# Fitting a minibinder to a helical face of a DUF3870 protein

The surface we are looking at is built from helices, with hydrophobic side chains lying among acidic and basic ones. It belongs to a DUF3870 domain-containing protein from Clostridiaceae, and a helical minibinder of 64 residues covers it. Every structure here is predicted, and every binding outcome is inferred from those predictions rather than measured.

Here is the target: MKRNKIFVSGYAKLPGGITATEVYTEIAMTAVLDRVTGKIYEIECTLVTNTAREYIKKLLAGRNIKDIDDMVKDIADNYFGIAKKAIIASLTNCYERYILITKSGNEDK

And here is the starting binder: SKLVRELRAIAREVDRERAKNGGRLSDNAIIDFMLRANKAARKSLPEEKAVRLSQAITQALDQN

Modelled complex:
Amino acid sequence: MKRNKIFVSGYAKLPGGITATEVYTEIAMTAVLDRVTGKIYEIECTLVTNTAREYIKKLLAGRNIKDIDDMVKDIADNYFGIAKKAIIASLTNCYERYILITKSGNEDK
Amino acid sequence: SKLVRELRAIAREVDRERAKNGGRLSDNAIIDFMLRANKAARKSLPEEKAVRLSQAITQALDQN
Repeated sequence: MKRNKIFVSGYAKLPGGITATEVYTEIAMTAVLDRVTGKIYEIECTLVTNTAREYIKKLLAGRNIKDIDDMVKDIADNYFGIAKKAIIASLTNCYERYILITKSGNEDK
Repeated sequence: SKLVRELRAIAREVDRERAKNGGRLSDNAIIDFMLRANKAARKSLPEEKAVRLSQAITQALDQN
């Protein structure tokens, strides 16, 4: 049975390497979306601090994943930190997954 | 085609921006070029093809 609310995720690398051994860390952007409309019911990013997680959640929740360019621009203009590009990439991956799953009929990946 | 012309124009701007910065693009420049290229693709292509092209563009810009 196809549910109206679907889960998508997108991942991106953060710069690691605050030690002598360089380590790459990934962040995840996870969202519960309306299958048909693209409305964002829930969204969260695995940033380290609650302030960063809540900022991104409040910026994006209730919007539409199809409005990816507007959301990306808001992040680019207002989020200042080392994770900016990774946040944008992970969100963009969520958008791309949504389009490929829902518009191509390729839902069993 | 119009899409090819738009993408070539963006590529020329990328080359100029890299020349200003010793062969590198800032994160904000990468984001701006990605947004412009992706918007052009979505105007000209069906959504699935636009996503496939956008993935290739992002990969190319990440070679920075």

The binder's second helix lies against target Asp69, Val72, Lys84, Lys85 and Ile88, while its third meets target Glu96, Ile99, Leu100 and Lys103. Each design makes one swap in the best binder so far, which we call the parent.

## Along the second helix

We begin with Leu35→Arg, and the modelled interaction gets weaker. In the parent, the leucine rests against target Asp69 and Val72. Arginine might seem a good partner for the aspartate, but the variant cannot be placed reliably on the target. Losing a compact hydrophobic neighbour for Val72 may be the cost, and we keep leucine.

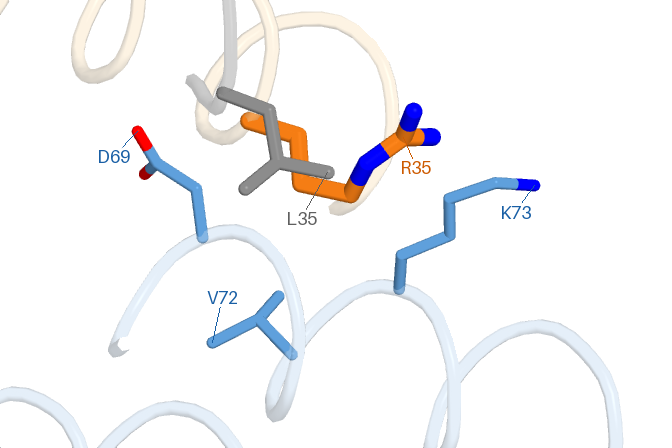
Leu35→Arg beside target Asp69, Val72 and Lys73, with the old side chain gray, the new one orange and target residues blue. In every panel, a dashed line is a polar contact in that particular model; some don't hold up in repeat predictions, and the text doesn't count them.

With Asp27→Gln, the predicted interaction also weakens. The parent's aspartate lies against target Lys85, and the neutral glutamine leaves the binding arrangement uncertain. A negative charge probably suits this lysine-rich patch, so aspartate stays.

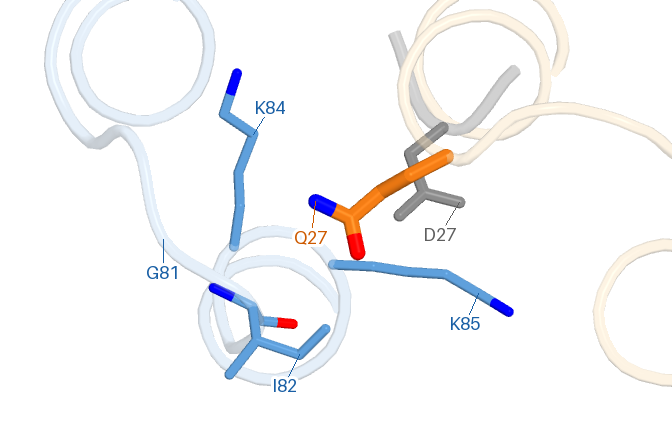
Asp27→Gln near target Gly81, Ile82, Lys84 and Lys85.

## Around target Leu100 and Asp69

On the third helix, Val51→Leu makes the modelled interaction much weaker. The valine nestles against target Glu96, Ile99 and Leu100. Leucine is hydrophobic too, but it is longer and branches farther from the backbone, and no dependable complex emerges. The space may be too tight for it.

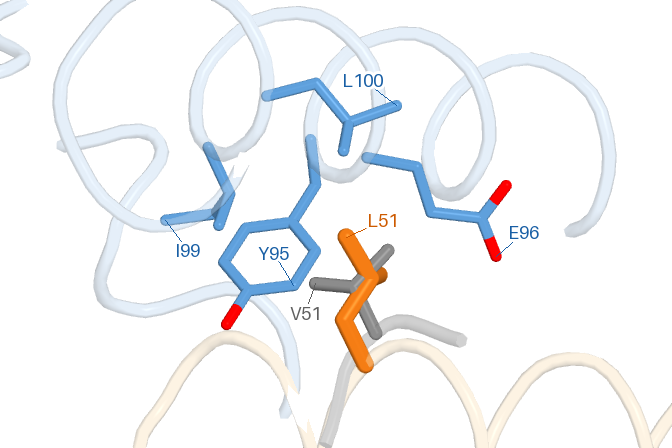
Val51→Leu among target Tyr95, Glu96, Ile99 and Leu100.

Back on the second helix, we try Lys39→Phe and get a weaker computed interaction. The lysine only grazes target Asp69, and the variant has no trustworthy placement to compare. Charges attract without close contact, so the lysine may contribute something an aromatic ring cannot. The starting binder is still our parent.

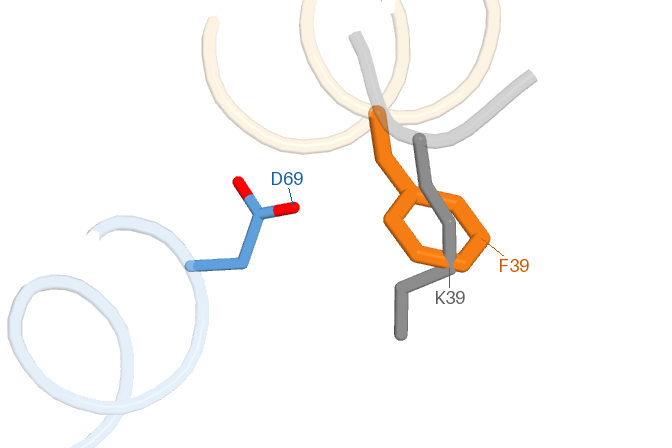
Lys39→Phe with target Asp69.

Next comes Glu48→Val on the third helix, and the modelled interaction gets stronger. The glutamate sits against target Leu100, whereas the valine meets target Lys103. Elsewhere, binder Ile30 picks up target Lys85, and binder Gln55 loses its hydrogen bond to target Glu96. A small nonpolar group plausibly suits the neighbourhood of a leucine and a lysine's hydrocarbon stem. This design becomes the parent.

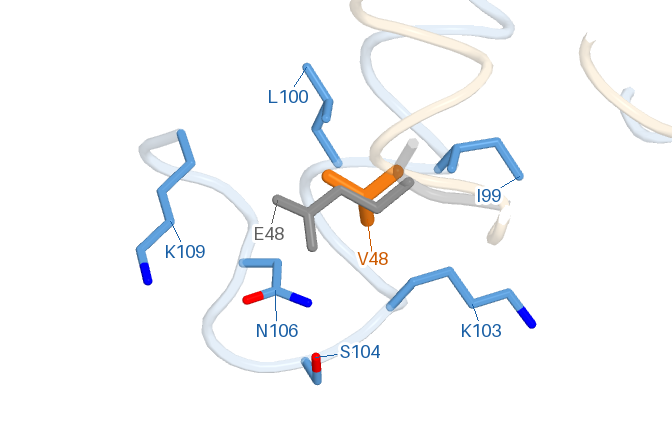
Glu48→Val with target residues including Ile99, Leu100 and Lys103.

Asn38→Arg, on the second helix, strengthens the predicted interaction further. The asparagine has no lasting contact with the target, but arginine reaches target Ile68 and forms a salt bridge with Asp69. Its length and positive charge both seem useful. Binder Arg42 also gains a hydrogen bond to the backbone of target Lys66, binder Val51 meets target Tyr95, and binder Gln55 recovers its hydrogen bond. We carry Arg38 forward.

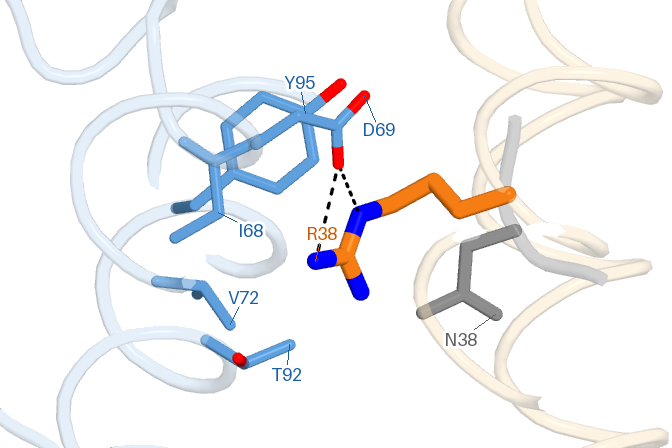
Asn38→Arg near target Ile68, Asp69, Val72, Thr92 and Tyr95.

## The inward faces of the contact helices

When we make Val51→Tyr, the modelled interaction becomes far weaker. Valine touches target Tyr95, Glu96, Ile99 and Leu100. Tyrosine keeps Glu96, but otherwise lies against target Thr92 and hydrogen-bonds to Asn93. The binder shifts, gaining hydrogen bonds elsewhere while its Arg38 leaves target Ile68 and its Glu47 leaves target Ile99. Together with the leucine result, this suggests that position 51 needs a small side chain, and that new hydrogen bonds need not make up for lost packing.

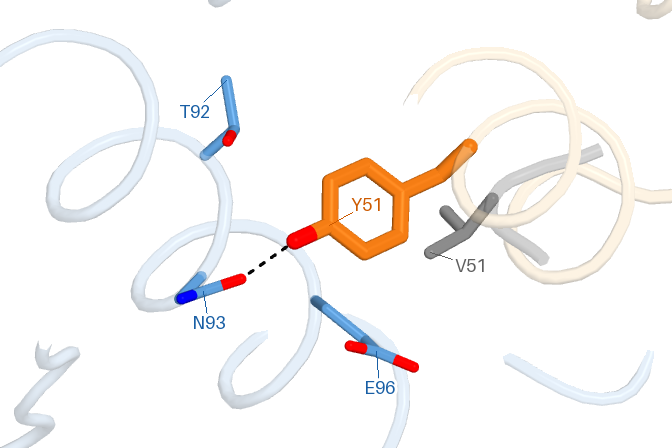
Val51→Tyr with target Thr92, Asn93 and Glu96, the old binder laid onto the new pose.

Ile31→Asp, on the second helix, sharply weakens the computed interaction. Isoleucine fits against target Lys84 and Ile88, while aspartate merely brushes Lys85. The binder moves, and although its Arg38 finds target Thr92, its Asn28 loses a hydrogen bond to Lys84 and its Leu35 parts from target Asp69 and Val72. Despite the nearby lysines, this position appears to need a hydrophobic anchor.

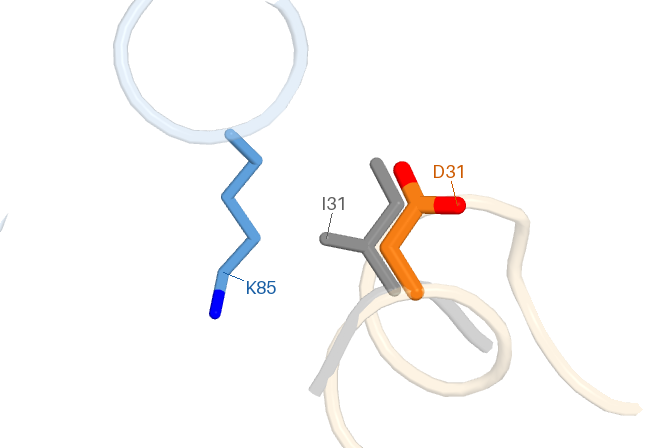
Ile31→Asp with target Lys85, the old binder superimposed on the new pose.

The design with Arg38→Phe has a much weaker modelled interaction. The parent's arginine contacts target Ile68 and pairs with Asp69. Phenylalanine could offer a nonpolar surface but no salt bridge, which may be why no convincing complex is predicted. The parent keeps Val51, Ile31 and Arg38.

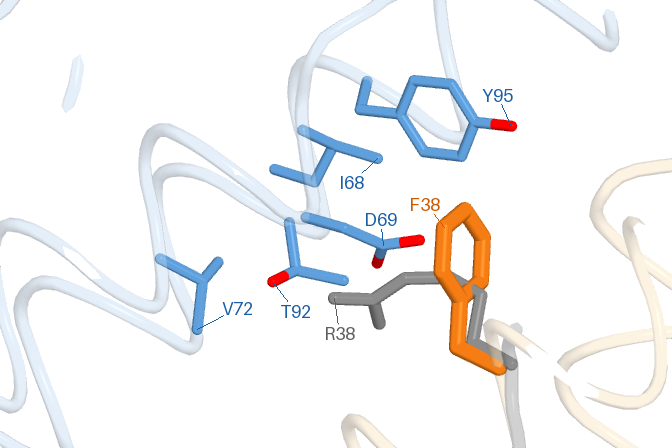
Arg38→Phe laid onto the earlier design's pose, near target Ile68, Asp69, Val72, Thr92 and Tyr95.

## The third helix beside target Leu100

Arg52→Leu leaves the modelled interaction about the same. Arginine leans on target Leu100, and leucine scarcely reaches it. Apparently neither the positive charge nor that close contact is essential in this parent. With nothing gained, arginine stays.

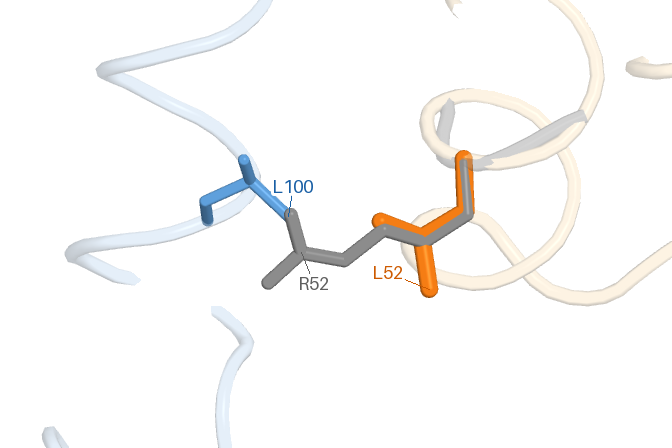
Arg52→Leu beside target Leu100.

At the same position, Arg52→Ser makes the predicted interaction far weaker. Where the parent has a defined contact with target Leu100, the variant's whole placement is in doubt. Since leucine is tolerated, lost charge is an unlikely explanation. Serine is shorter and less inclined to form a helix than arginine or leucine, and either property could matter.

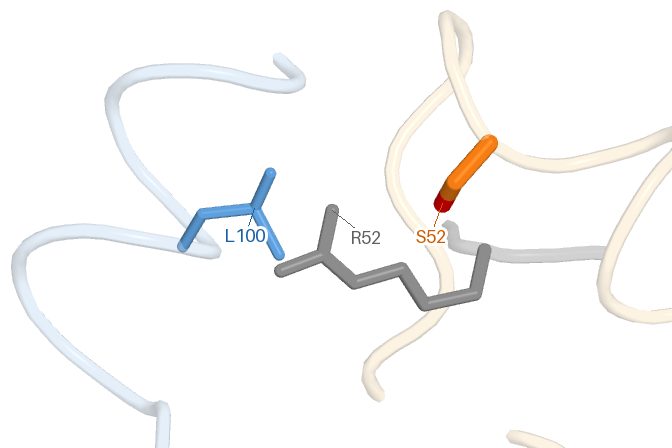
Arg52→Ser laid onto the earlier design's pose, with target Leu100.

Now take Arg52→Pro, which greatly weakens the modelled interaction as well. Again, no reliable arrangement replaces the one against target Leu100. Proline lacks the backbone hydrogen-bond donor that a helix uses, so the results here all fit the idea that position 52 supports the third helix. The parent is unchanged.

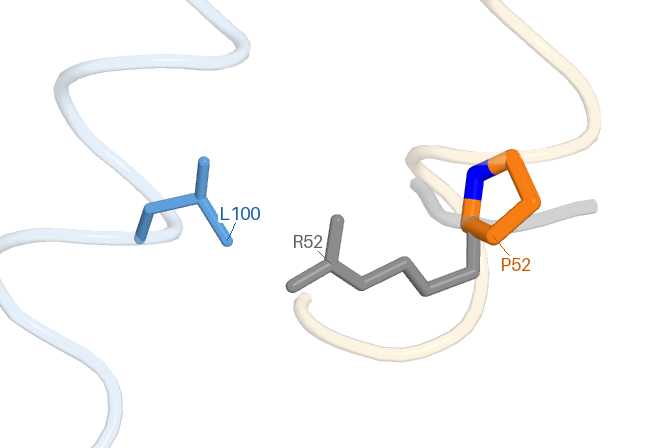
Arg52→Pro next to target Leu100.

## Beside and behind the contact surface

Farther along the third helix, Thr58→Ser gives a stronger computed interaction. The swap removes a methyl group and keeps the hydroxyl. Neither side chain holds a steady contact with the target, so the contacts do not explain the gain. Ser58 joins the parent.

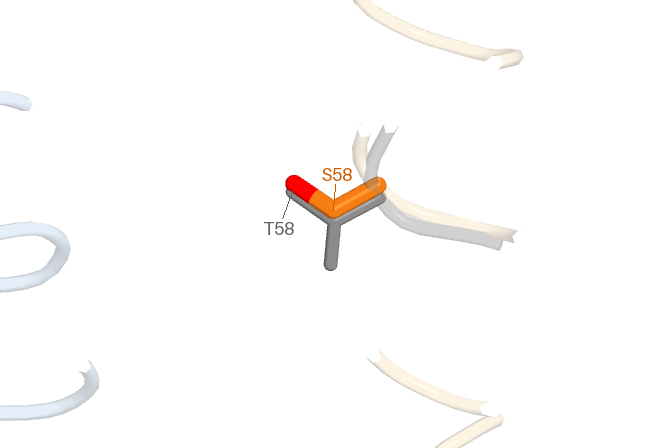
Thr58→Ser, with no target residue close enough to draw.

On the first helix, Ala9→Glu makes essentially no difference to the modelled interaction. Neither residue engages the target, although binder Glu47 gains a contact with target Lys103. The position seems to tolerate a charge without benefiting, and we keep alanine.

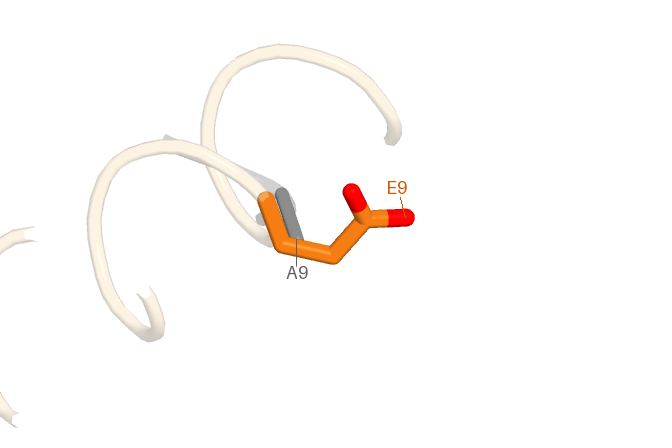
Ala9→Glu, too far from the target for any of its residues to appear.

Also on the first helix we have Val4→Ala, and the predicted interaction grows stronger. Position 4 makes no persistent target contact before or after, yet the binder settles differently. Its Asn28 and Ile31 now touch target Ala76, with Asn28 hydrogen-bonding to that residue's backbone. In exchange, binder Ile30, Arg38 and Arg42 let go of target Lys85, Ile68 and the Lys66 backbone, respectively. The smaller side chain may act indirectly, by changing how the binder's own helices fit together. We adopt this design.

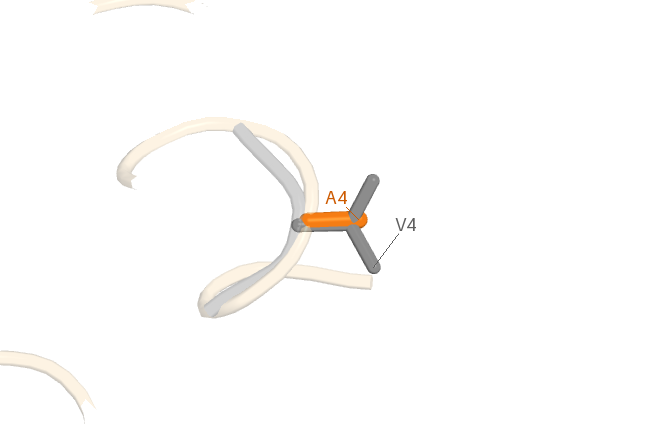
Val4→Ala, with the old binder laid onto the new pose and no target residue near enough to show.

## Around target Ile88 and Thr92

With Ile31→Phe, the modelled interaction gets much weaker. The ring keeps isoleucine's contacts with target Ala76, Lys84 and Ile88 and adds Lys85, while binder Arg38, Val48 and Val51 also gain contacts. However, binder Asp27 loses Lys85, and binder Asn28 loses its hold on Ala76. The extra bulk probably displaces these neighbours. Recalling the aspartate design, we can infer that both size and hydrophobicity matter here, and isoleucine stays.

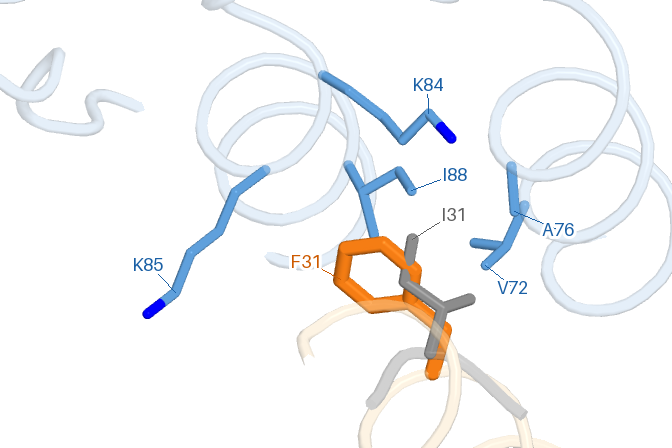
Ile31→Phe among target Val72, Ala76, Lys84, Lys85 and Ile88.

For Gln55→Met on the third helix, the computed interaction holds roughly steady. In this parent the glutamine lies against target Thr92, and methionine touches both Thr92 and Ala89. The added nonpolar contact brings no clear benefit, so we retain glutamine.

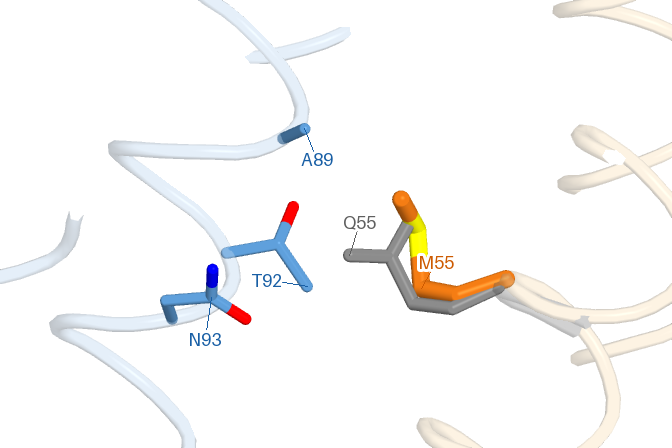
Gln55→Met beside target Ala89, Thr92 and Asn93.

## The whole interface

The best design overall carries Val4→Ala/Asn38→Arg/Glu48→Val/Thr58→Ser. Its modelled interaction is far stronger than the starting binder's, and its interface is predicted with confidence.

Here is its sequence: SKLARELRAIAREVDRERAKNGGRLSDNAIIDFMLRARKAARKSLPEVKAVRLSQAISQALDQN

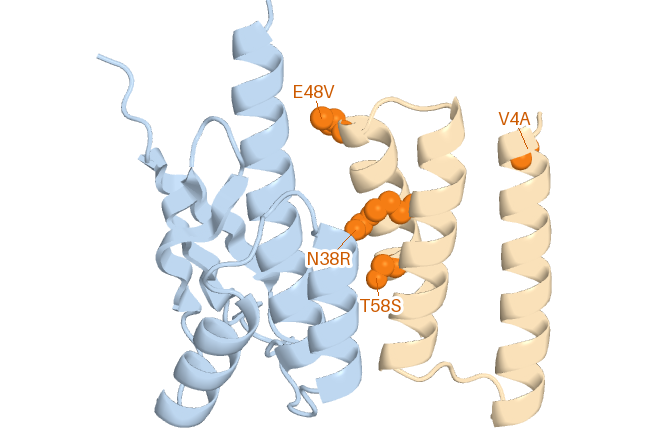
The final complex, with the target pale blue, the binder pale orange and the side chains that differ from the start as orange spheres.

So what does this target want from a binder? On the second helix, the predictions favor medium-sized aliphatic side chains flanked by charges that complement the target's. Binder Ile31 covers target Ala76, Lys84 and Ile88, and binder Leu35 covers target Asp69 and Val72. At one end, binder Arg38 and Arg42 form salt bridges with Asp69. At the other, binder Asp27 pairs with target Lys85, while binder Asn28 hydrogen-bonds to Lys84 and the Ala76 backbone.

On the third helix, they favor small hydrophobic residues, with binder Val48 ending up against target Ile99 and Leu100, and binder Val51 against target Tyr95. Position 52 appears to need a sizeable, helix-friendly side chain. Its arginine pairs with target Glu96 in the final complex, though leucine does about as well in an earlier parent. Binder Glu47 hydrogen-bonds to Tyr95 and binder Asp62 pairs with Lys85, but no swap tests either. Away from the contacts, the predictions prefer the smaller Ala4 and Ser58, for reasons that remain uncertain.

The binder changes they disfavor are extra bulk at 51, aspartate or phenylalanine at 31, arginine at 35, glutamine in place of the acid at 27, phenylalanine in place of the basic residues at 38 and 39, and serine or proline at 52.